Target: the lysozyme inhibitor LprI N-terminal domain-containing protein from Cognatiyoonia koreensis.

Target sequence: MCSMRILLFVFLTAANPCFADLSSPEAQLRTFANCAGRLTAQLEFEWLMLDGNSAATQEQRQQIVDILNSMIPDGRGREVLAWRTDARAAQRGLLERAQFASDNTDAAWAKKAAARYLASCTAFLLS

Starting nanobody (both chains numbered sequentially): QVQLVESGGGVVQTGDSLMLSCTVSGHTFDAALMGWFRQTPRKQREFVAAIIMSWDIKIYGNSVKGRFTVSRDNAKNMVYLRMNSLKPEDTAVYFCAVKLPRQLSFKKPSKYNYWGQGTQVTVSS

This is the structural model for those sequences.
């Protein structure tokens, strides 16, 4: 996925899902919507599958959602919700493959991919 | 070490535009946020708008989206708030604020490290 984006001729402002694209207001909106969805999937997975409180993930998700909601232009809420929903499904798919795939190579790849997407999102929040 | 001075406030009529400026002196390191709050008597300070400095991301309170624009001039160490389509509800003292890096909690005034003295904006009907 990430390596295929490097091969495209559209180098200006082109988004790579592994790297946050913040080059324009539209790219910023898409990036934060994607991150809101992926952090939601992470939180839900931790709550379902892990023993322990997911307080850190909940705080990270809340900060991203707050920023996103403060960016959304009037009239675009339904579109942004669709982007969040798609990103949530994509991340949940990776998390499920990481946990349940019978092919160890596929599971390891999915685990690494899920972690890379989340790291790109949480980088905004660390100082 | 960081000083903030607001200017540009005044009395205007409903529908008018006004631009506020904030001069930031002594600032030579990465702030996480530079932005604007406002306060009316008997109410807590309300978040208006800010710039997430690392990526030039502009964020707005719900009551001002589409009407206000936040911007900056790094060469002059200035932050601006352009206020269009002003309403009587926008009457307040406007404060410039700077938040140093720790986290991107932007709505709570208690998270901001430096504040200006404020400039009054009055919008008559």
């Amino acid at each position: 996925m990430c390596s295929m984006r490097i091969l495209l001729f559209v180098f200006l402002t082109a988004a790579n899902p592994c790297f946050a694209d913040l080059s324009s207001p539209e790219a910023q909106l898409r990036t934060f919507a994607n991150c809101a969805g992926r952090l939601t999937a992470q939180l839900e997975f931790e709550w379902l599958m892990l023993d322990g409180n997911s307080a850190a993930t909940q705080e990270q998700r809340q900060q991203i959602v707050d920023i996103l909601n403060s960016m959304i232009p009037d009239g675009r809420g339904r579109e942004v919700l669709a982007w969040r929903t798609d990103a949530r499904a994509a991340q949940r798919g990776l998390l499920e493959r990481a946990q349940f795939a019978s092919d160890n190579t596929d599971a390891a790849w999915a685990k690494k991919a899920a972690a890379r997407y989340l790291a790109s999102c949480t980088a905004f929040l660390l100082s | 070490q960081v000083q903030l001075v607001e200017s540009g406030g005044g009395v205007v009529q409903t529908g008018d535009s006004l631009m506020l400026s904030c001069t930031v002196s002594g600032h030579t390191f990465d702030a996480a946020l530079m932005g604007w709050f406002r306060q009316t008597p008997r109410k807590q300070r309300e978040f208006v708008a800010a710039i997430i400095m690392s990526w030039d991301i502009k964020i707005y309170g719900n009551s001002v989206k589409g009407r206000f624009t936040v911007s900056r001039d790094n060469a002059k160490n200035m932050v601006y708030l352009r206020m269009n389509s002003l309403k009587p509800e926008d009457t307040a003292v406007y404060f410039c604020a700077v938040k140093l890096p720790r986290q991107l909690s932007f709505k709570k005034p208690s998270k901001y490290n430096y504040w200006g003295q404020g400039t009054q904006v009055t919008v008559s009907s």

All structures and binding effects described here are predicted by computation, and none has been measured at the bench.

## Candidate 1: position 106

F to H at position 106, in the binder's CDR3: probably a much worse binder. In the parent, here the starting nanobody, F106 lies against D66, I67 and S70 on a target helix. Histidine keeps a flat ring but is smaller and more polar, so it may cover I67 less well in this setting. The candidate has no reliably modelled complex, which leaves that idea unchecked. The parent stays.

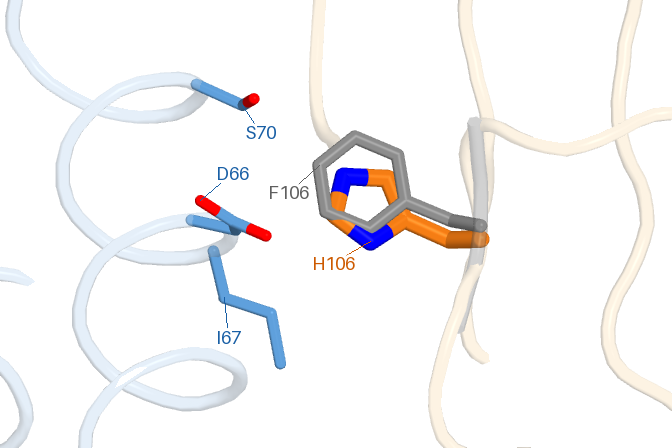
F to H at position 106, overlaid on the parent's pose near target D66, I67 and S70, with the old side chain gray, the new one orange and target residues blue. Here and below, any dashes link polar atoms that lie close in one sampled model; the description keeps to bonds found in a majority of the models.

## Candidate 2: positions 106 and 107

The binder takes F to L at position 106 and K to V at position 107; predicted affinity drops sharply relative to the parent. Leucine keeps the hydrophobic character of F106 but loses its flat face. Valine removes a positive charge that only grazes target D66 and S70. Either could matter, but no dependable pose emerges, and both are dropped.

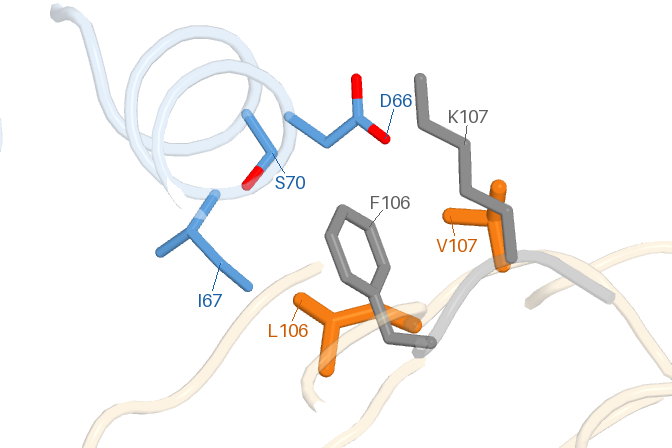
F to L at position 106 and K to V at position 107, with target D66, I67 and S70.

## Candidate 3: positions 57, 105 and 106

With I to V at position 57, S to K at position 105 and F to W at position 106, predicted binding trails the parent's by a wide margin. The parent's I57, in CDR2, nestles among target L22, Q28, F32 and M71, while its S105 only brushes Q63. Valine trims the former, lysine adds length and charge to the latter, and tryptophan enlarges the ring over the target helix. The placement of the binder becomes uncertain, and the effects cannot be separated.

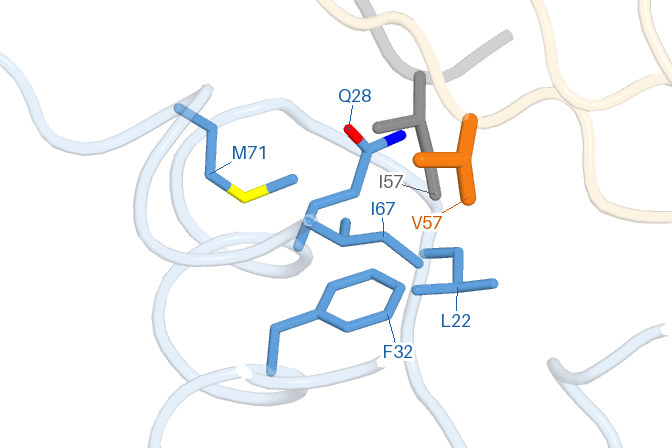
I to V at position 57, with target L22, Q28, F32, I67 and M71.

## Candidate 4: positions 59, 104 and 106

This candidate combines I to A at position 59, L to I at position 104 and F to N at position 106, and it is expected to bind far worse. In the parent, I59 leans on target S70, and L104 touches I67 while its backbone hydrogen-bonds to Q63. All three mutations shrink or reshape side chains facing the same helix, plausibly leaving it poorly covered. There is no trustworthy pose to confirm this, and none is kept.

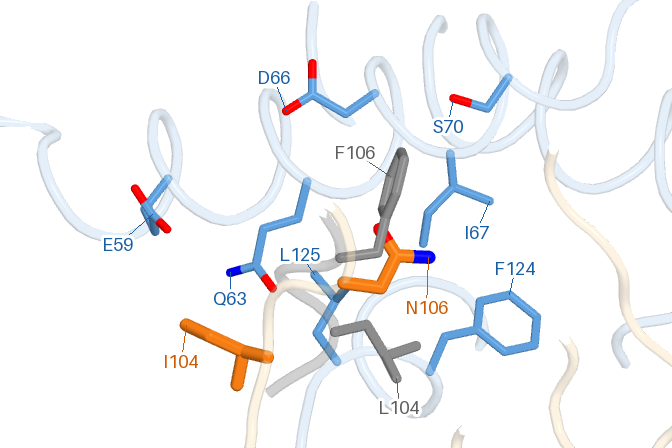
L to I at position 104 and F to N at position 106, overlaid on the parent's pose near target Q63, D66, I67, S70 and L125.

## Candidate 5: positions 103 and 105

If you make Q to G at position 103 and S to R at position 105, predicted binding goes up greatly. Where S105 only skimmed target Q63, R105 forms salt bridges with E59 and D66 and lies along Q62 and Q63. Arginine suits this stretch of helix, with a long stem to rest on the glutamines and a charged tip to meet the acids.

Q103 made only glancing contacts, so glycine gives up little and may let CDR3 settle differently; the binder's L104 now also reaches target L125. The salt bridges are the likeliest source of the gain, though neither mutation is tested alone. Both carry forward in the new parent.

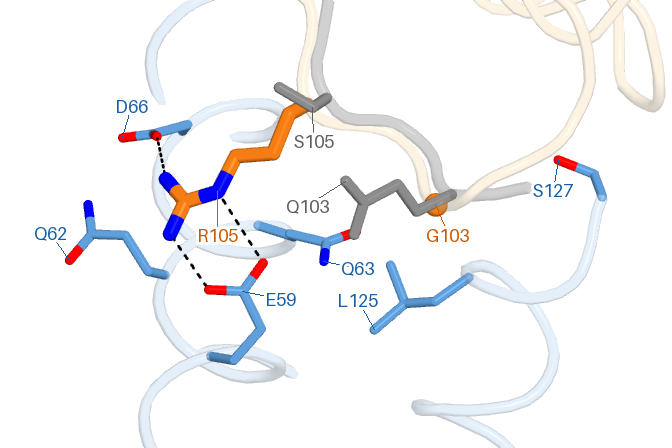
S to R at position 105 and Q to G at position 103, with target E59, Q62, Q63, D66 and L125.

## Candidate 6: position 55

W to L at position 55, in CDR2, is predicted to weaken binding greatly. The parent's W55 sits against target L22 and F124, and its backbone hydrogen-bonds to Q28. Leucine still meets the hydrophobic pair, but that bond disappears, and the binder's R105 no longer rests on target Q63. With these neighbours, the smaller side chain may seat the loop less firmly. The parent keeps W55.

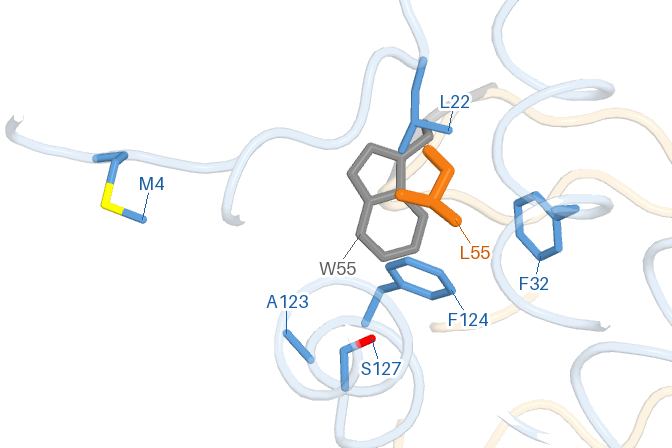
W to L at position 55, with target residues including L22, F32 and F124.

## Candidate 7: positions 57 and 106

I to V at position 57 with F to Y at position 106: probably a far weaker binder. Valine shortens a side chain touching target Q28, F32 and M71, and tyrosine adds a hydroxyl to the ring over D66, I67 and S70. The longer ring might fit poorly there, but the modelled complex is too uncertain to assign a cause. The parent is unchanged.

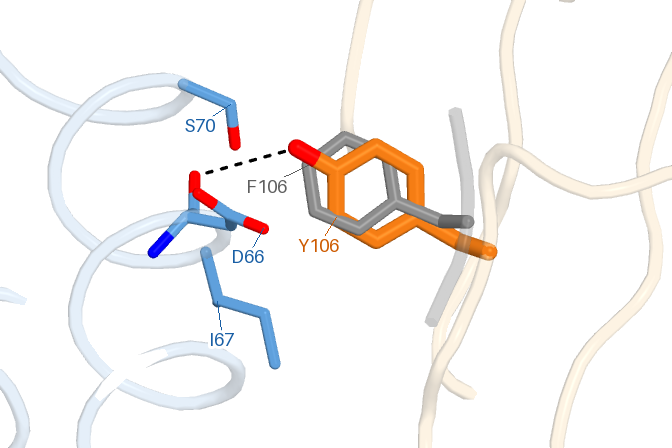
F to Y at position 106, with target D66, I67 and S70.

## Candidate 8: positions 55 and 58

The mutations are W to L at position 55 and K to E at position 58; computed affinity falls well below the parent's. L55 again keeps target L22 and F124 without the backbone bond to Q28. K58 lightly touched target S70 and M71, whereas E58 makes no lasting contact. The binder's I57 also loses M71, and its Y60 loses a backbone-to-backbone hydrogen bond with S70, although its K65 gains a bond to the S70 backbone. Leucine alone was already costly in this parent, so the charge reversal's share is unclear. Neither is kept.

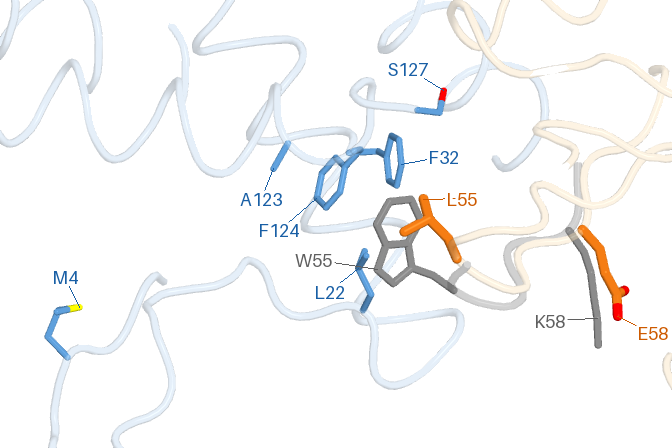
W to L at position 55 and K to E at position 58, with target residues including L22, F32 and F124.

## Candidate 9: positions 102 and 104

With R to I at position 102 and L to F at position 104, modelled binding falls far short of the parent's. R102 has only slight contact with target S127, but L104 fits against I67 and L125 and bonds to Q63 through its backbone. A rigid phenyl ring may crowd that spot, or isoleucine may alter the loop's shape. No convincing pose is available to distinguish these, and the parent stands.

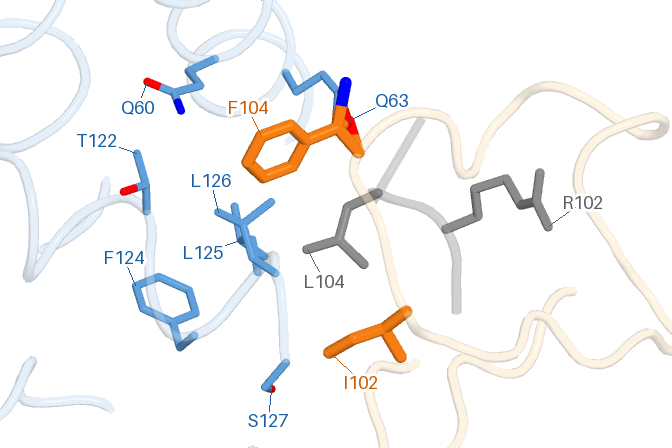
L to F at position 104 and R to I at position 102, with target residues including Q63, F124, L125 and S127.

## Candidate 10: position 54

The candidate with S to R at position 54 is expected to bind the target better. S54, in CDR2, grazed the target's last residue, S127, and R54 grazes L126 instead. Those contacts do not explain the gain. A long, positive side chain could suit the exposed backbone carbonyls at the end of the target chain, but that is an inference. R54 joins the parent.

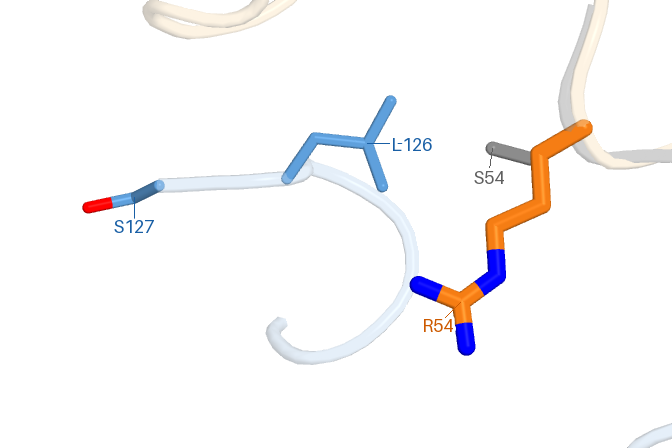
S to R at position 54, with target L126 and S127.

## Candidate 11: positions 52, 56 and 104

If you make I to D at position 52, D to E at position 56 and L to I at position 104, predicted binding goes down steeply. I52 covered target I67, whereas D52 puts a charge against the hydrophobic F124. E56 loses the light touch that D56 had on target Q28. I104 keeps target L125 and rests on Q63, but gives up I67 and the backbone bond to Q63.

The rest of the interface shifts too. The binder's I57 trades target M71 for F124, its I59 picks up I67, and its K65 loses a bond to the I72 backbone. Burying an acid while rearranging the cover over I67 plausibly accounts for the loss, though no mutation is isolated. All are discarded.

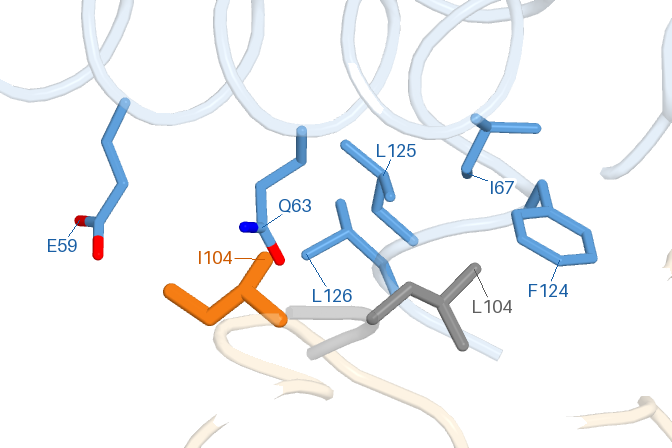
L to I at position 104, with target residues including Q63, I67, F124 and L125.

## Candidate 12: positions 101, 105 and 106

P to L at position 101, R to D at position 105 and F to I at position 106 together weaken predicted binding severely. Aspartate puts a negative charge where R105 paired with target E59 and D66, so repulsion is a reasonable suspicion. Isoleucine also removes the ring at 106, and replacing P101, which has no persistent target contact, could loosen CDR3. The binder finds no well-defined pose, and the parent stays.

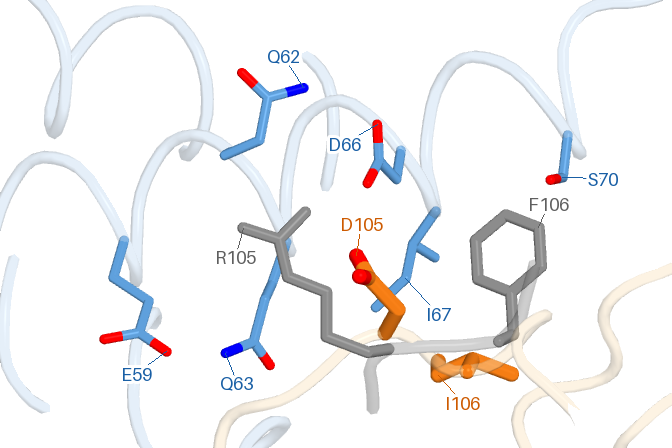
R to D at position 105 and F to I at position 106, with target E59, Q62, Q63, D66, I67 and S70.

## Candidate 13: positions 102, 105 and 106

R to H at position 102, R to H at position 105 and F to L at position 106: probably a much poorer binder. Histidine is shorter than arginine and mostly neutral, so H105 is unlikely to span target E59 and D66. R102 gives up only a faint contact with target L126, while leucine again takes the flat ring off the helix. These explanations rest on the parent's structure, since the candidate's is unreliable. Nothing carries forward.

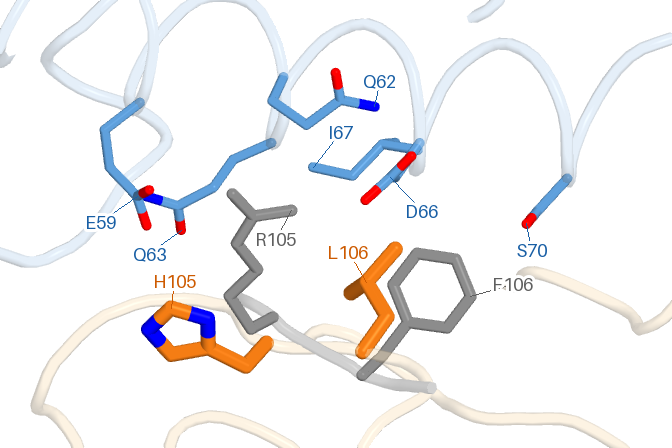
R to H at position 105 and F to L at position 106, with target E59, Q62, Q63, D66, I67 and S70.

## Candidate 14: positions 55, 57 and 106

The binder takes W to L at position 55, I to V at position 57 and F to H at position 106; predicted affinity rises above the parent's. L55 holds target L22 and F124 but lets go of L126 and the backbone bond to Q28. V57 keeps target Q28 and M71 while losing F32. H106 still covers target D66 and I67, and its polar ring now hydrogen-bonds to S70.

Elsewhere, the binder's R54 gains hydrogen bonds to the backbone of target A123 and F124, and its K65 settles against I72. Smaller side chains in CDR2 may give R54 room to approach. Each of these mutations has appeared in a much poorer candidate, L55 and H106 on their own, but always before R54 was present. The benefit therefore seems to depend on the combination, on R54, or on both. All three enter the parent.

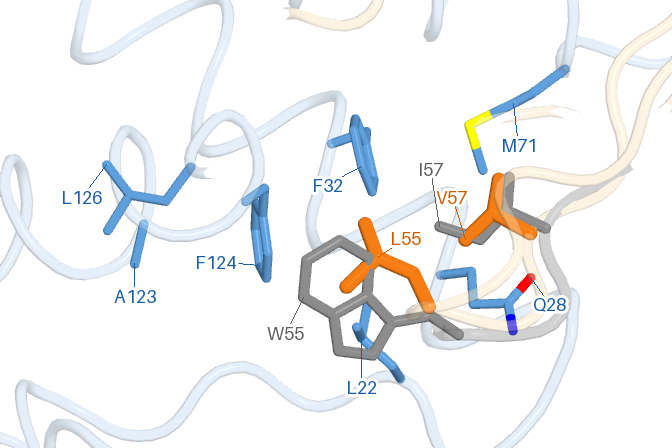
W to L at position 55 and I to V at position 57, with target L22, Q28, F32, M71, A123, F124 and L126.

## Candidate 15: positions 57, 58 and 106

With V to S at position 57, K to L at position 58 and H to L at position 106, predicted binding lags far behind the parent's. Serine offers little nonpolar surface to target M71, L58 removes a charge near S70 and M71, and L106 cannot make histidine's hydrogen bond to S70. Any of these could contribute, and the complex cannot be modelled with confidence. The parent is retained.

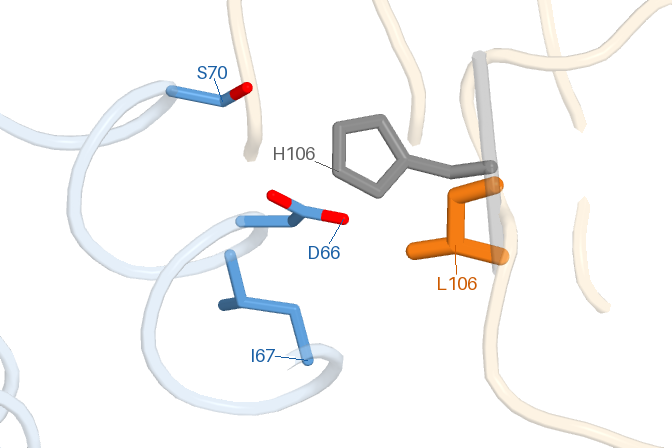
H to L at position 106, overlaid on the parent's pose near target D66, I67 and S70.

## Candidate 16: positions 55 and 57

This candidate carries L to F at position 55 and V to F at position 57, and it is expected to bind much worse. The parent's L55 and V57 meet a largely hydrophobic target patch of L22, F124 and M71, edged by Q28. Phenylalanine matches that chemistry, but two rings together may not fit. Since position 55 has accommodated tryptophan, crowding at 57 is the stronger suspect, though no firm pose supports it. Both are dropped.

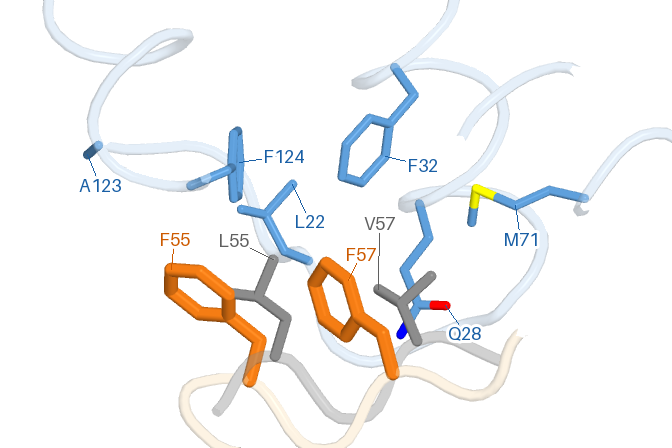
V to F at position 57 and L to F at position 55, with target L22, Q28, F32, M71, A123 and F124.

## Candidate 17: positions 57, 58 and 106

If you make V to I at position 57, K to L at position 58 and H to F at position 106, computed binding goes down a long way. I57 regains target F32, L58 only brushes M71, and F106 touches S70 without a hydrogen bond. The binder also loses the bond from R54 to the target F124 backbone, the backbone bond from D56 to Q28, and the contact of K65 with the I72 side chain.

I57 and F106 served in earlier parents that had W55, so they may be less suited to L55, or losing K58 may be the problem. The parent stays.

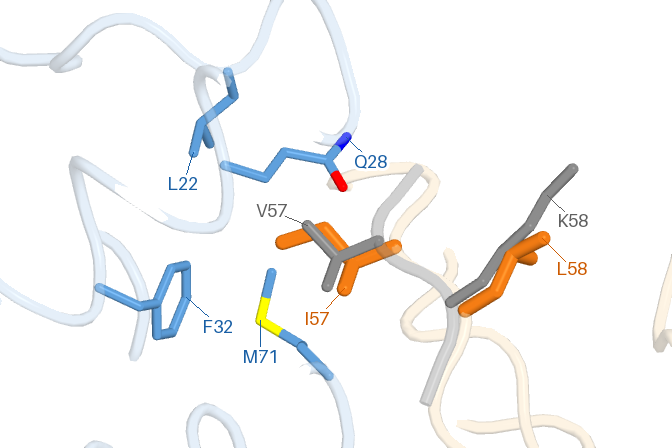
V to I at position 57 and K to L at position 58, with target L22, Q28, F32 and M71.

## Candidate 18: position 55

L to V at position 55 weakens predicted binding, though less severely. Valine still reaches target L22 and F124, and the binder's V57 picks up F32. However, its R54 loses the bond to the F124 backbone and its K65 no longer rests on I72. The shorter side chain, branched close to the backbone, may shift CDR2 enough to disturb those contacts. L55 is kept.

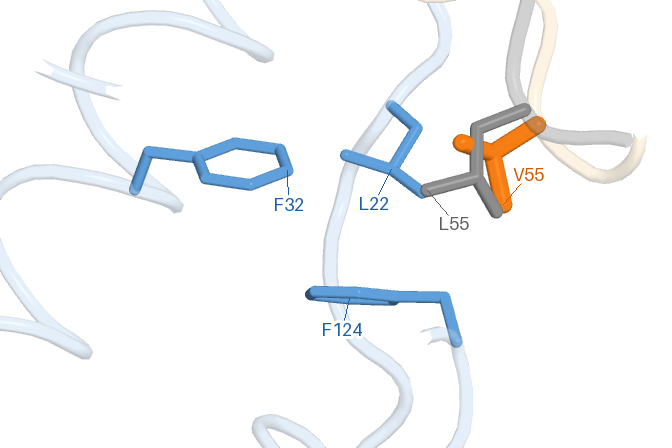
L to V at position 55, with target L22, F32 and F124.

## Final design

The best design overall is candidate 14, predicted to bind far better than the start, with a confidently modelled interface. It carries R54, L55, V57, G103, R105 and H106.

Final sequence: QVQLVESGGGVVQTGDSLMLSCTVSGHTFDAALMGWFRQTPRKQREFVAAIIMRLDVKIYGNSVKGRFTVSRDNAKNMVYLRMNSLKPEDTAVYFCAVKLPRGLRHKKPSKYNYWGQGTQVTVSS

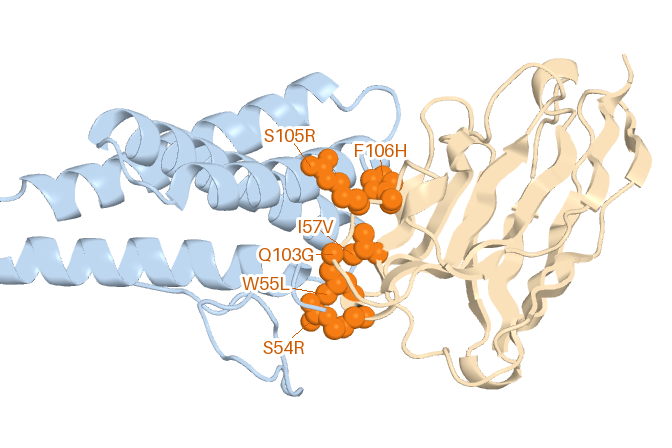
The whole final complex, with the target pale blue, the binder pale orange and the side chains that differ from the start as orange spheres.

## What the predictions favor

Along the target helix from E59 to S70, the predictions favor arginine at binder position 105 to pair with E59 and D66, introduced together with glycine at 103. They favor leucine at 104 and isoleucine at 52 to cover target I67. Position 106 appears to need a modest flat ring: phenylalanine in the earlier parents, or histidine bonded to S70 alongside the final CDR2. The binder's I59, Y60 and K65 hold the end of this helix and target I72 in every parent.

At the target's C-terminus, the predictions favor arginine at position 54, which ends up bonded to the backbone of A123, F124 and L126. Positions 55 and 57 call for hydrophobic side chains against target L22, F124 and M71, with sizes chosen together: tryptophan with isoleucine, or leucine with valine when R54 and H106 are present.

The changes to avoid are valine at 55 and, on the evidence of combined mutations only, acids at 52 or 105, phenylalanine or serine at 57, replacement of K58 or L104, and larger or ringless side chains at 106. Preferences here depend on context, so a mutation predicted to hurt in one parent can still belong in a better combination.